# A nanobody against a PAAR domain

A lone tryptophan, set in a loop near several isoleucines, marks this site on the PAAR domain-containing protein of *Pseudomonas kielensis*. Every structure here is predicted, and every verdict on binding is calculated from those models rather than measured.

Target sequence: MRRYNITVGAKTTVNGTVRTGYGSWTIDGQAIACEGDEVECPACDSTGVIVCDGPHLPELMGGRAAALDGDLCHCKCDPPPRLIANQTTIIAS

Starting nanobody: QVQLQESGGGLVQAGGSLRLSCAASRSIDSFLPMNWYRQPPGMQRELVATITSDGDIDYADSVKGRFTISRDRARNTVYLQMNSLKPEDTGVYYCNANLADYETKSLSAYWGQGTQVTVSS

Backbone model:
């Protein structure tokens, strides 16, 4: 299963933007986003939160799972949009 | 400092086989995953195969059943066995390794220079 880590600035399938990250881990200077981090969603004019979907590794970042490509943005949109990684070279393992 | 060096590319007829190698300058047990990517002519680079440090393996759907990733820890080398090759497998194949730096808390990718694979019909 090929899934990429999500960092701050990543988009959703409806052009939402991941706004927060968790902990101090980075990829190319961008904070790694985790479950519970905030996503601004212009499609429904709300702030959503990242919700993990599918298999995720045990907690890495002090109690929250790192977000992966294809995870959900739980905002007012129905169905929830999905996250799109803004990098394709670091693969969650 | 990590260096990766690919070899084994070349010209092959459709239906043929090639074995790619990626030699690492340090123990491959220290990487999170090691990966093979390819870049077809005029297209974006795409992930082909992954092997994690624990030995879990994953493939792109387009190569499942035809390609096999493996490793030799004694030689610090990862392989890609490519069977039943098709013209659409043509491209530059890159070795990639991901490394965590716990001092700086950063995840980094390292790349080889690539090896050309050309599959003629």
């Amino acid at each position: 299963m090929r899934r990429y880590n999500i960092t701050v600035g990543a988009k959703t399938t409806v052009n939402g933007t991941v706004r927060t990250g968790y902990g101090s881990w980075t990829i190319d200077g961008q904070a790694i986003a985790c479950e519970g981090d905030e996503v601004e969603c212009p499609a429904c004019d709300s702030t959503g939160v990242i919700v993990c979907d599918g298999p995720h590794l045990p907690e890495l970042m002090g109690g929250r799972a790192a977000a992966l490509d294809g995870d959900l943005c739980h905002c007012k949109c129905d169905p929830p949009p999905r996250l799109i990684a803004n990098q394709t070279t670091i693969i969650a393992s | 400092q990590v260096q990766l060096q690919e070899s084994g590319g070349g010209l092959v007829q459709a239906g043929g086989s090639l074995r790619l190698s990626c030699a690492a300058s340090r123990s491959i047990d220290s990487f999170l995953p090691m990966n093979w990517y390819r870049q077809p002519p005029g297209m974006q680079r795409e992930l082909v195969a992954t092997i994690t440090s624990d030995g879990d393996i994953d493939y792109a759907d387009s190569v499942k059943g035809r390609f096999t990733i493996s490793r030799d820890r004694a030689r610090n080398t990862v392989y890609l066995q490519m069977n039943s090759l098709k013209p659409e497998d043509t491209g530059v194949y890159y070795c990639n390794a991901n490394l965590a730096d716990y001092e700086t808390k950063s995840l980094s990718a390292y790349w080889g220079q690539g090896t050309q694979v050309t599959v003629s019909s």

Numbering is sequential along each chain, with no antibody scheme. Each mutant is made from the reference, the best design so far, and compared with it.

## CDR3 and the tryptophan loop

What does P33V+L107F do? In the binder, Pro33 of CDR1 grazes target Ile91 and Ser93, while Leu107 of CDR3 nestles among target Trp25, Ile27, Ile32 and Ile90 and hydrogen-bonds backbone to backbone with Thr26. Predicted affinity is about unchanged, so the start remains the reference. Phe107 keeps those contacts and reaches target Met61, Val33 grazes only Ile91, and binder Lys105 loses its hydrogen bond to target Ser24. Gains and losses may cancel.

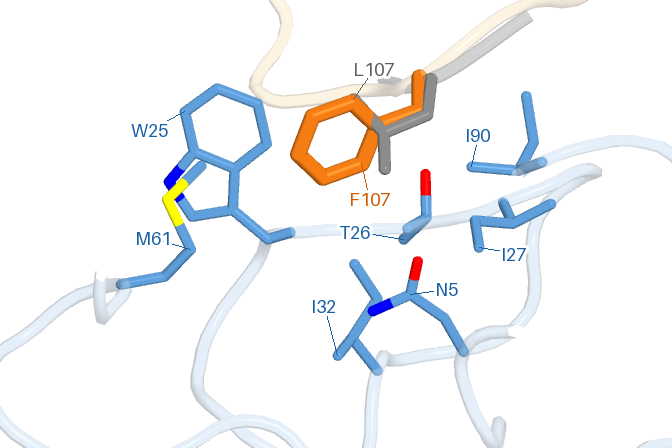
L107F beside target Trp25, Ile27, Ile32, Met61 and Ile90, with the old side chain gray, the new one orange and the target blue. Dashes in these pictures mark polar contacts in a single prediction; the discussion ignores those that don't recur across predictions.

How does P33K+A109N fare? Alongside the proline, it replaces CDR3's Ala109, which rests against target Thr89. The predicted effect is negative. The mutant has no reliable pose, so its contacts are unknown; either the new charge or the bulkier polar group at 109 could be responsible.

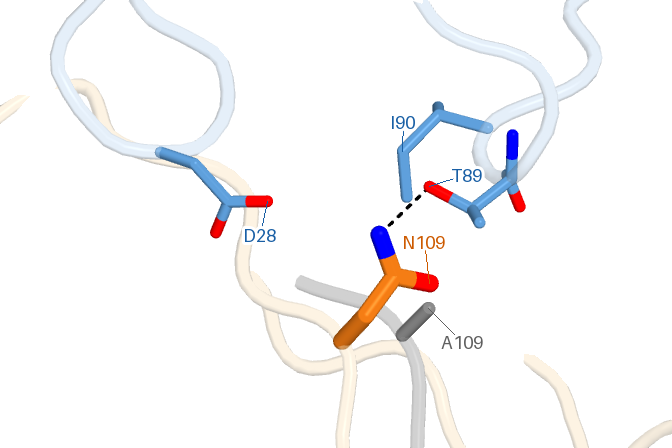
A109N near target Asp28, Thr89 and Ile90.

## Along the target's C-terminal stretch

What about N35L+D101E+A109V? Asn35 of CDR1 lies against target Ile91, Asp101 of CDR3 brushes target Trp25, and Ala109 meets target Thr89. The calculation disfavors this mutant and cannot place it with confidence. Position 109 has again grown, which suggests crowding, although the other edits could equally be the cause.

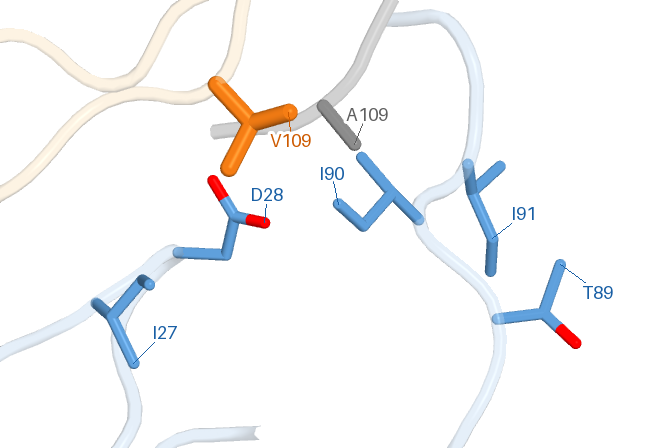
A109V with target Thr89, Ile90 and Ile91.

What happens with N35G+T50G? Both binder residues face target Ile91, Asn35 closely and CDR2's Thr50 lightly. Predicted affinity decreases sharply, and no dependable pose emerges. Glycine removes side chains and loosens the backbone, so the pair may dismantle the surface on which Ile91 rests.

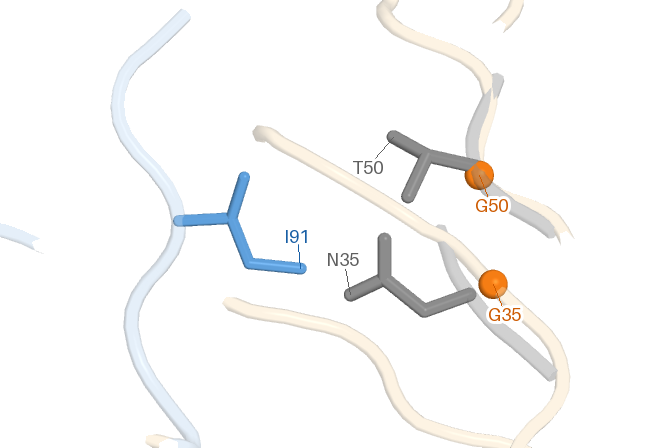
N35G+T50G near target Ile91, with the mutant laid onto the reference pose.

## The target's N-terminus and the tryptophan loop

How does the model respond to D58A+Y102R+L107F? Asp58 of CDR2 hydrogen-bonds to the backbone of target Met1 and Arg2, Tyr102 of CDR3 leans on target Trp25, and Leu107 fills the adjoining hydrophobic patch. The predicted effect is strongly negative, with the pose uncertain. Since Phe107 is tolerated alongside Val33, suspicion falls on losing the aspartate's hydrogen bonds or the tyrosine's ring.

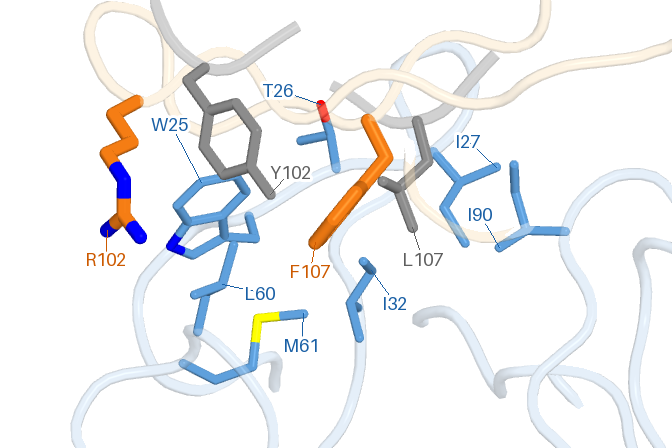
L107F and Y102R around target Trp25, Ile27, Ile32 and Ile90.

And D58V+Y102I+L107R? The same binder residues are replaced, with their contacts to the target's N-terminus, Trp25 and isoleucines. This mutant is heavily disfavored by the calculation and lacks a trustworthy pose. Valine's side chain cannot hydrogen-bond, isoleucine has no ring, and arginine would bring charge into a greasy patch. Any of these could contribute.

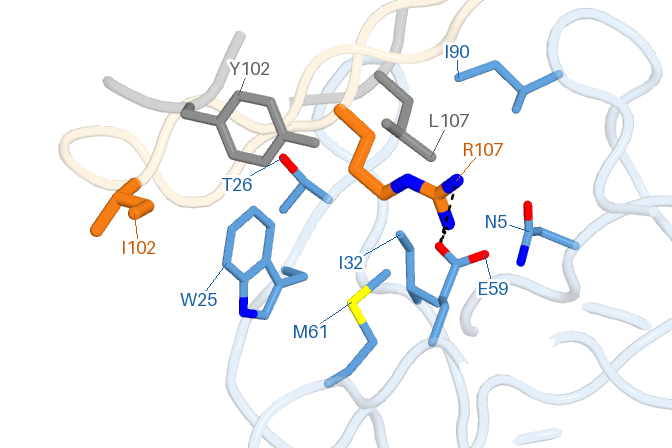
L107R and Y102I around target Trp25, Ile32, Met61 and Ile90.

## Around both ends of the target chain

What does T52V do alone? Thr52 of CDR2 just reaches target Ser93. The predicted effect is neutral, and the edit is not kept. Val52 skims target Arg2 and Ser93, and binder Asp58 now packs against Arg2. Valine is shaped like threonine, so the hydroxyl appears dispensable.

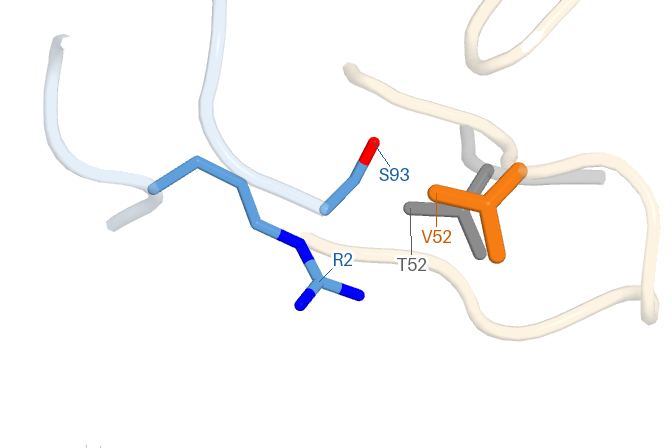
T52V with target Arg2 and Ser93.

What follows from A109G? It removes the binder methyl group that sits against target Thr89. Predicted affinity increases, and this mutant becomes the reference. Gly109 only brushes target Thr89 and Ile90, while binder Pro33 now settles against target Ser93. A smaller, more flexible residue may let the surfaces seat better, a reading consistent with the setbacks for mutants carrying Asn109 or Val109.

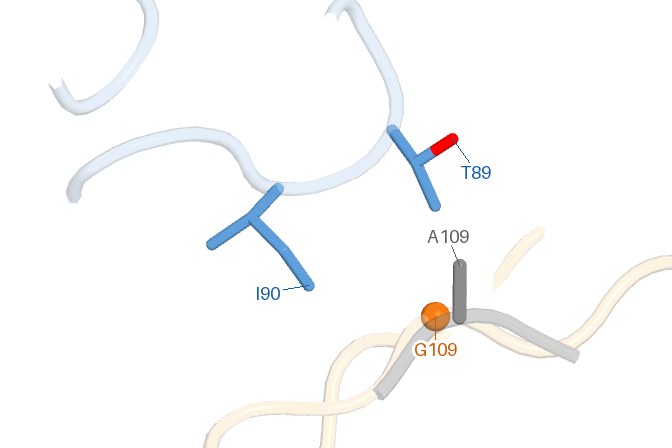
A109G beside target Thr89 and Ile90.

Where does D56N+Y59Q+K105S lead? In CDR2, Asp56 forms a salt bridge with target Arg2, and Tyr59 grazes target Met1. In CDR3, Lys105 hydrogen-bonds to target Ser24, lies along Trp25 and pairs with the backbone of Thr26. Predicted affinity decreases greatly, leaving no reliable pose. Asparagine lacks the charge for a salt bridge and serine lacks lysine's reach, so separate parts of the interface may suffer together.

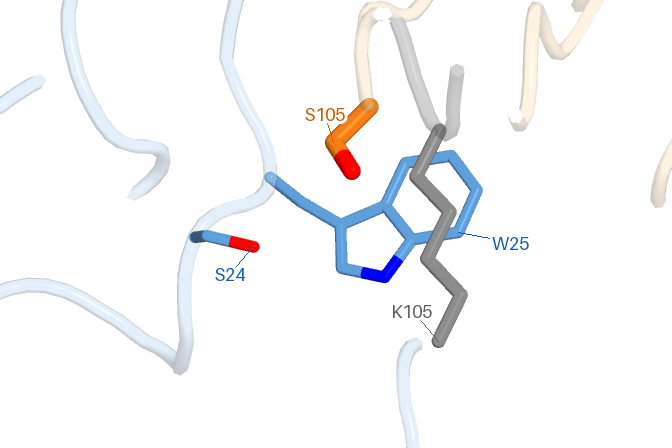
K105S beside target Ser24 and Trp25.

## The surface formed by CDR1 and CDR3

What is the effect of L32Y+S106W? Binder Leu32 has marginal contact with target Ser93, as does binder Ser106 with target Trp25 and Thr26. The calculation strongly disfavors the pair and gives no secure placement. Large aromatic groups may crowd the interface or reshape the loops, even where the original residues contribute little contact.

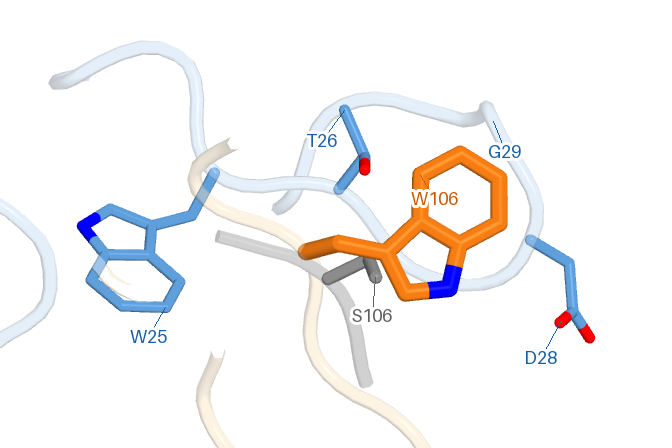
S106W near target Trp25, Thr26, Asp28 and Gly29.

How about L32P+N98Y+S108G? Binder Asn98 hydrogen-bonds to the backbone of target Thr89 and Ile91 and rests on Ile90. Binder Leu32 and Ser108 skim target Ser93 and Ile90, respectively. The predicted effect is large and negative, and the pose is unresolved. Tyrosine probably cannot reproduce the bonding of the compact amide, though proline and glycine could also disturb the loops.

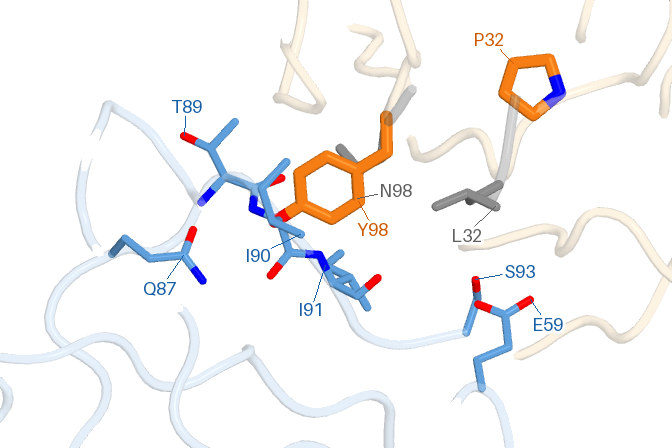
N98Y and L32P laid onto the reference pose, near target Thr89, Ile90, Ile91 and Ser93.

What comes of D56A+Y59H+G109R? These edits replace the binder's salt-bridge partner for target Arg2 and its light contacts with target Met1, Thr89 and Ile90. Predicted affinity decreases steeply, with no credible pose. That fits both a role for Asp56's charge and limited room at 109, without separating them.

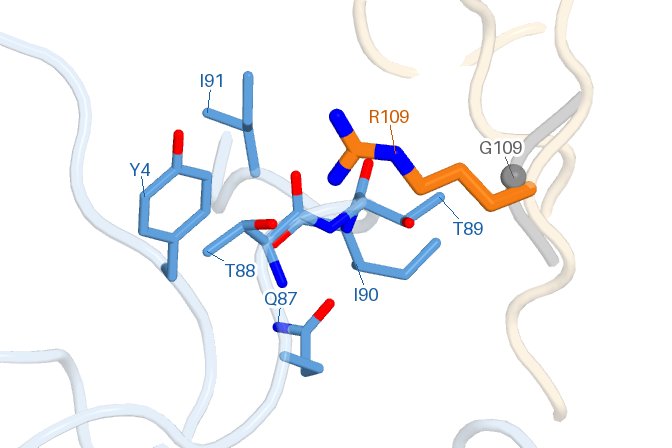
G109R laid onto the reference pose, near target Tyr4, Thr88, Thr89 and Ile90.

How does P33Q+S106T compare? In the reference, binder Pro33 sits against target Ser93, and Ser106 brushes target Trp25 and Thr26. The pair is favored by the calculation and joins Gly109 in the reference. Gln33 hydrogen-bonds to the backbone of target Ile91, Thr106 keeps the same light contacts, and binder Asp58 loses its bond to target Met1. The new hydrogen bond, which proline's side chain cannot make, is a plausible cause, as is greater freedom in the loop, but neither edit is tested alone.

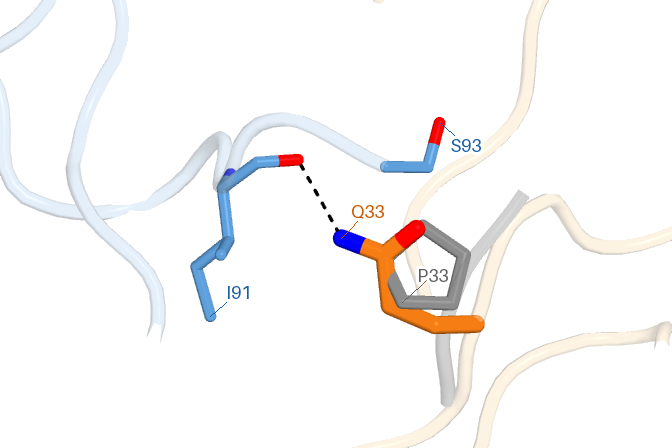
P33Q beside target Ile91 and Ser93.

## The rim of the interface

What does T52V+N96S+S108N change? Binder Thr52, Asn96 and Ser108 make glancing contact with target Arg2, Thr89 and Ile90, respectively. Predicted affinity holds about level, so the reference stands. Val52 packs against target Ser93, Ser96 has no lasting contact, Asn108 still grazes Ile90, and binder Asp58 gains packing against Arg2. These peripheral shifts may be minor or may offset one another.

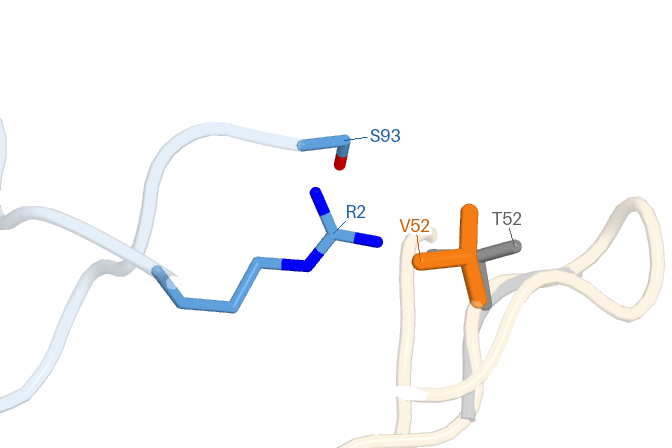
T52V near target Arg2 and Ser93.

What about I57L+T104K+S108N? Neither Ile57 in CDR2 nor Thr104 in CDR3 touches the target consistently, and Ser108 only skims target Ile90. The predicted effect is positive, and all three edits carry forward. Contacts at the edited positions stay as they were, although binder Thr50 now presses on target Arg2. The contacts do not clearly explain the gain; a shift in loop shape is possible.

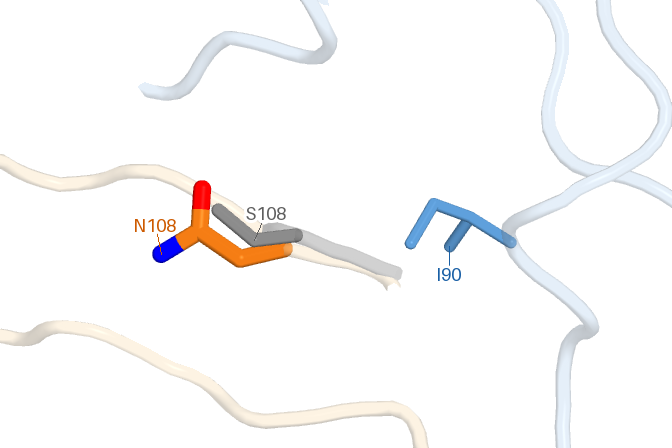
S108N beside target Ile90.

How does F31L+Q33S+T106S turn out? Binder Phe31 has no stable target contact, Gln33 now hydrogen-bonds to target Ser93 and the Ile91 backbone, and Thr106 brushes target Trp25 and Thr26. Predicted affinity increases, making this mutant the reference. Neither Leu31 nor Ser33 holds a steady contact, and the restored Ser106 touches what threonine did. The contacts leave this gain unexplained, but the glutamine's hydrogen bonds are evidently not essential in the model.

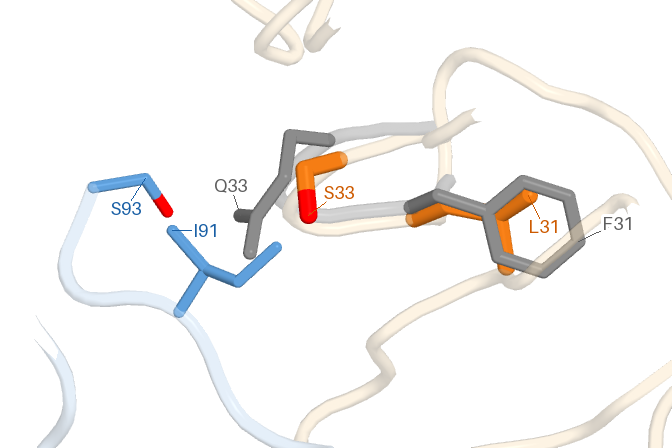
Q33S and F31L with target Ile91 and Ser93.

## The whole interface

The best design overall carries F31L+P33S+I57L+T104K+S108N+A109G. The calculation favors it by a wide margin over the start and models its interface confidently.

Final nanobody: QVQLQESGGGLVQAGGSLRLSCAASRSIDSLLSMNWYRQPPGMQRELVATITSDGDLDYADSVKGRFTISRDRARNTVYLQMNSLKPEDTGVYYCNANLADYEKKSLNGYWGQGTQVTVSS

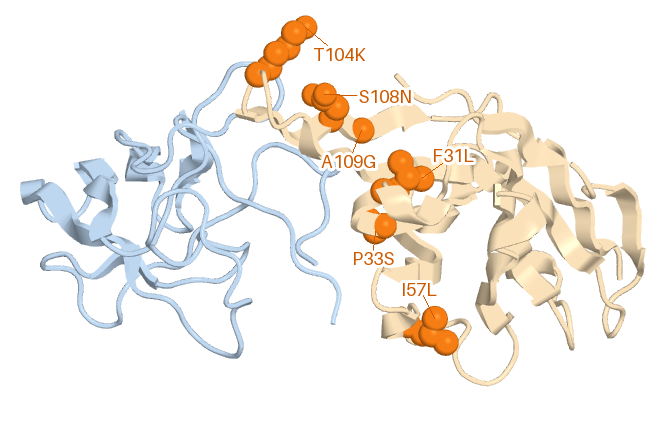
The final complex, with the target pale blue, the binder pale orange and side chains that differ from the start as orange spheres.

The predictions favor a binder that holds three parts of this target. At the tryptophan loop, binder Ala100, aromatic Tyr102 and long-chained Lys105 surround target Trp25, while a hydrophobic residue at 107, leucine or perhaps phenylalanine, meets the isoleucines. Along the C-terminal stretch, the amide of binder Asn98 and the hydroxyl-bearing Tyr37 hydrogen-bond to the target backbone, with Asn35 and Leu47 against target Ile91 and Trp111 against target Thr89. At the N-terminus, the favored designs retain binder Asp58 for backbone hydrogen bonds and acidic Asp56 near target Arg2. These preferences are inferred from modelled contacts and combined edits.

The clearest single preference is for glycine over alanine at binder position 109, and the other gains come from combined edits around the rim. The calculation disfavors mutants that enlarge 109, put bulky aromatics at 32, 98 or 106, bring positive charge to 33, 102 or 107, strip 35 and 50 to glycine, or remove the CDR2 aspartates, though each of these is seen only alongside other edits.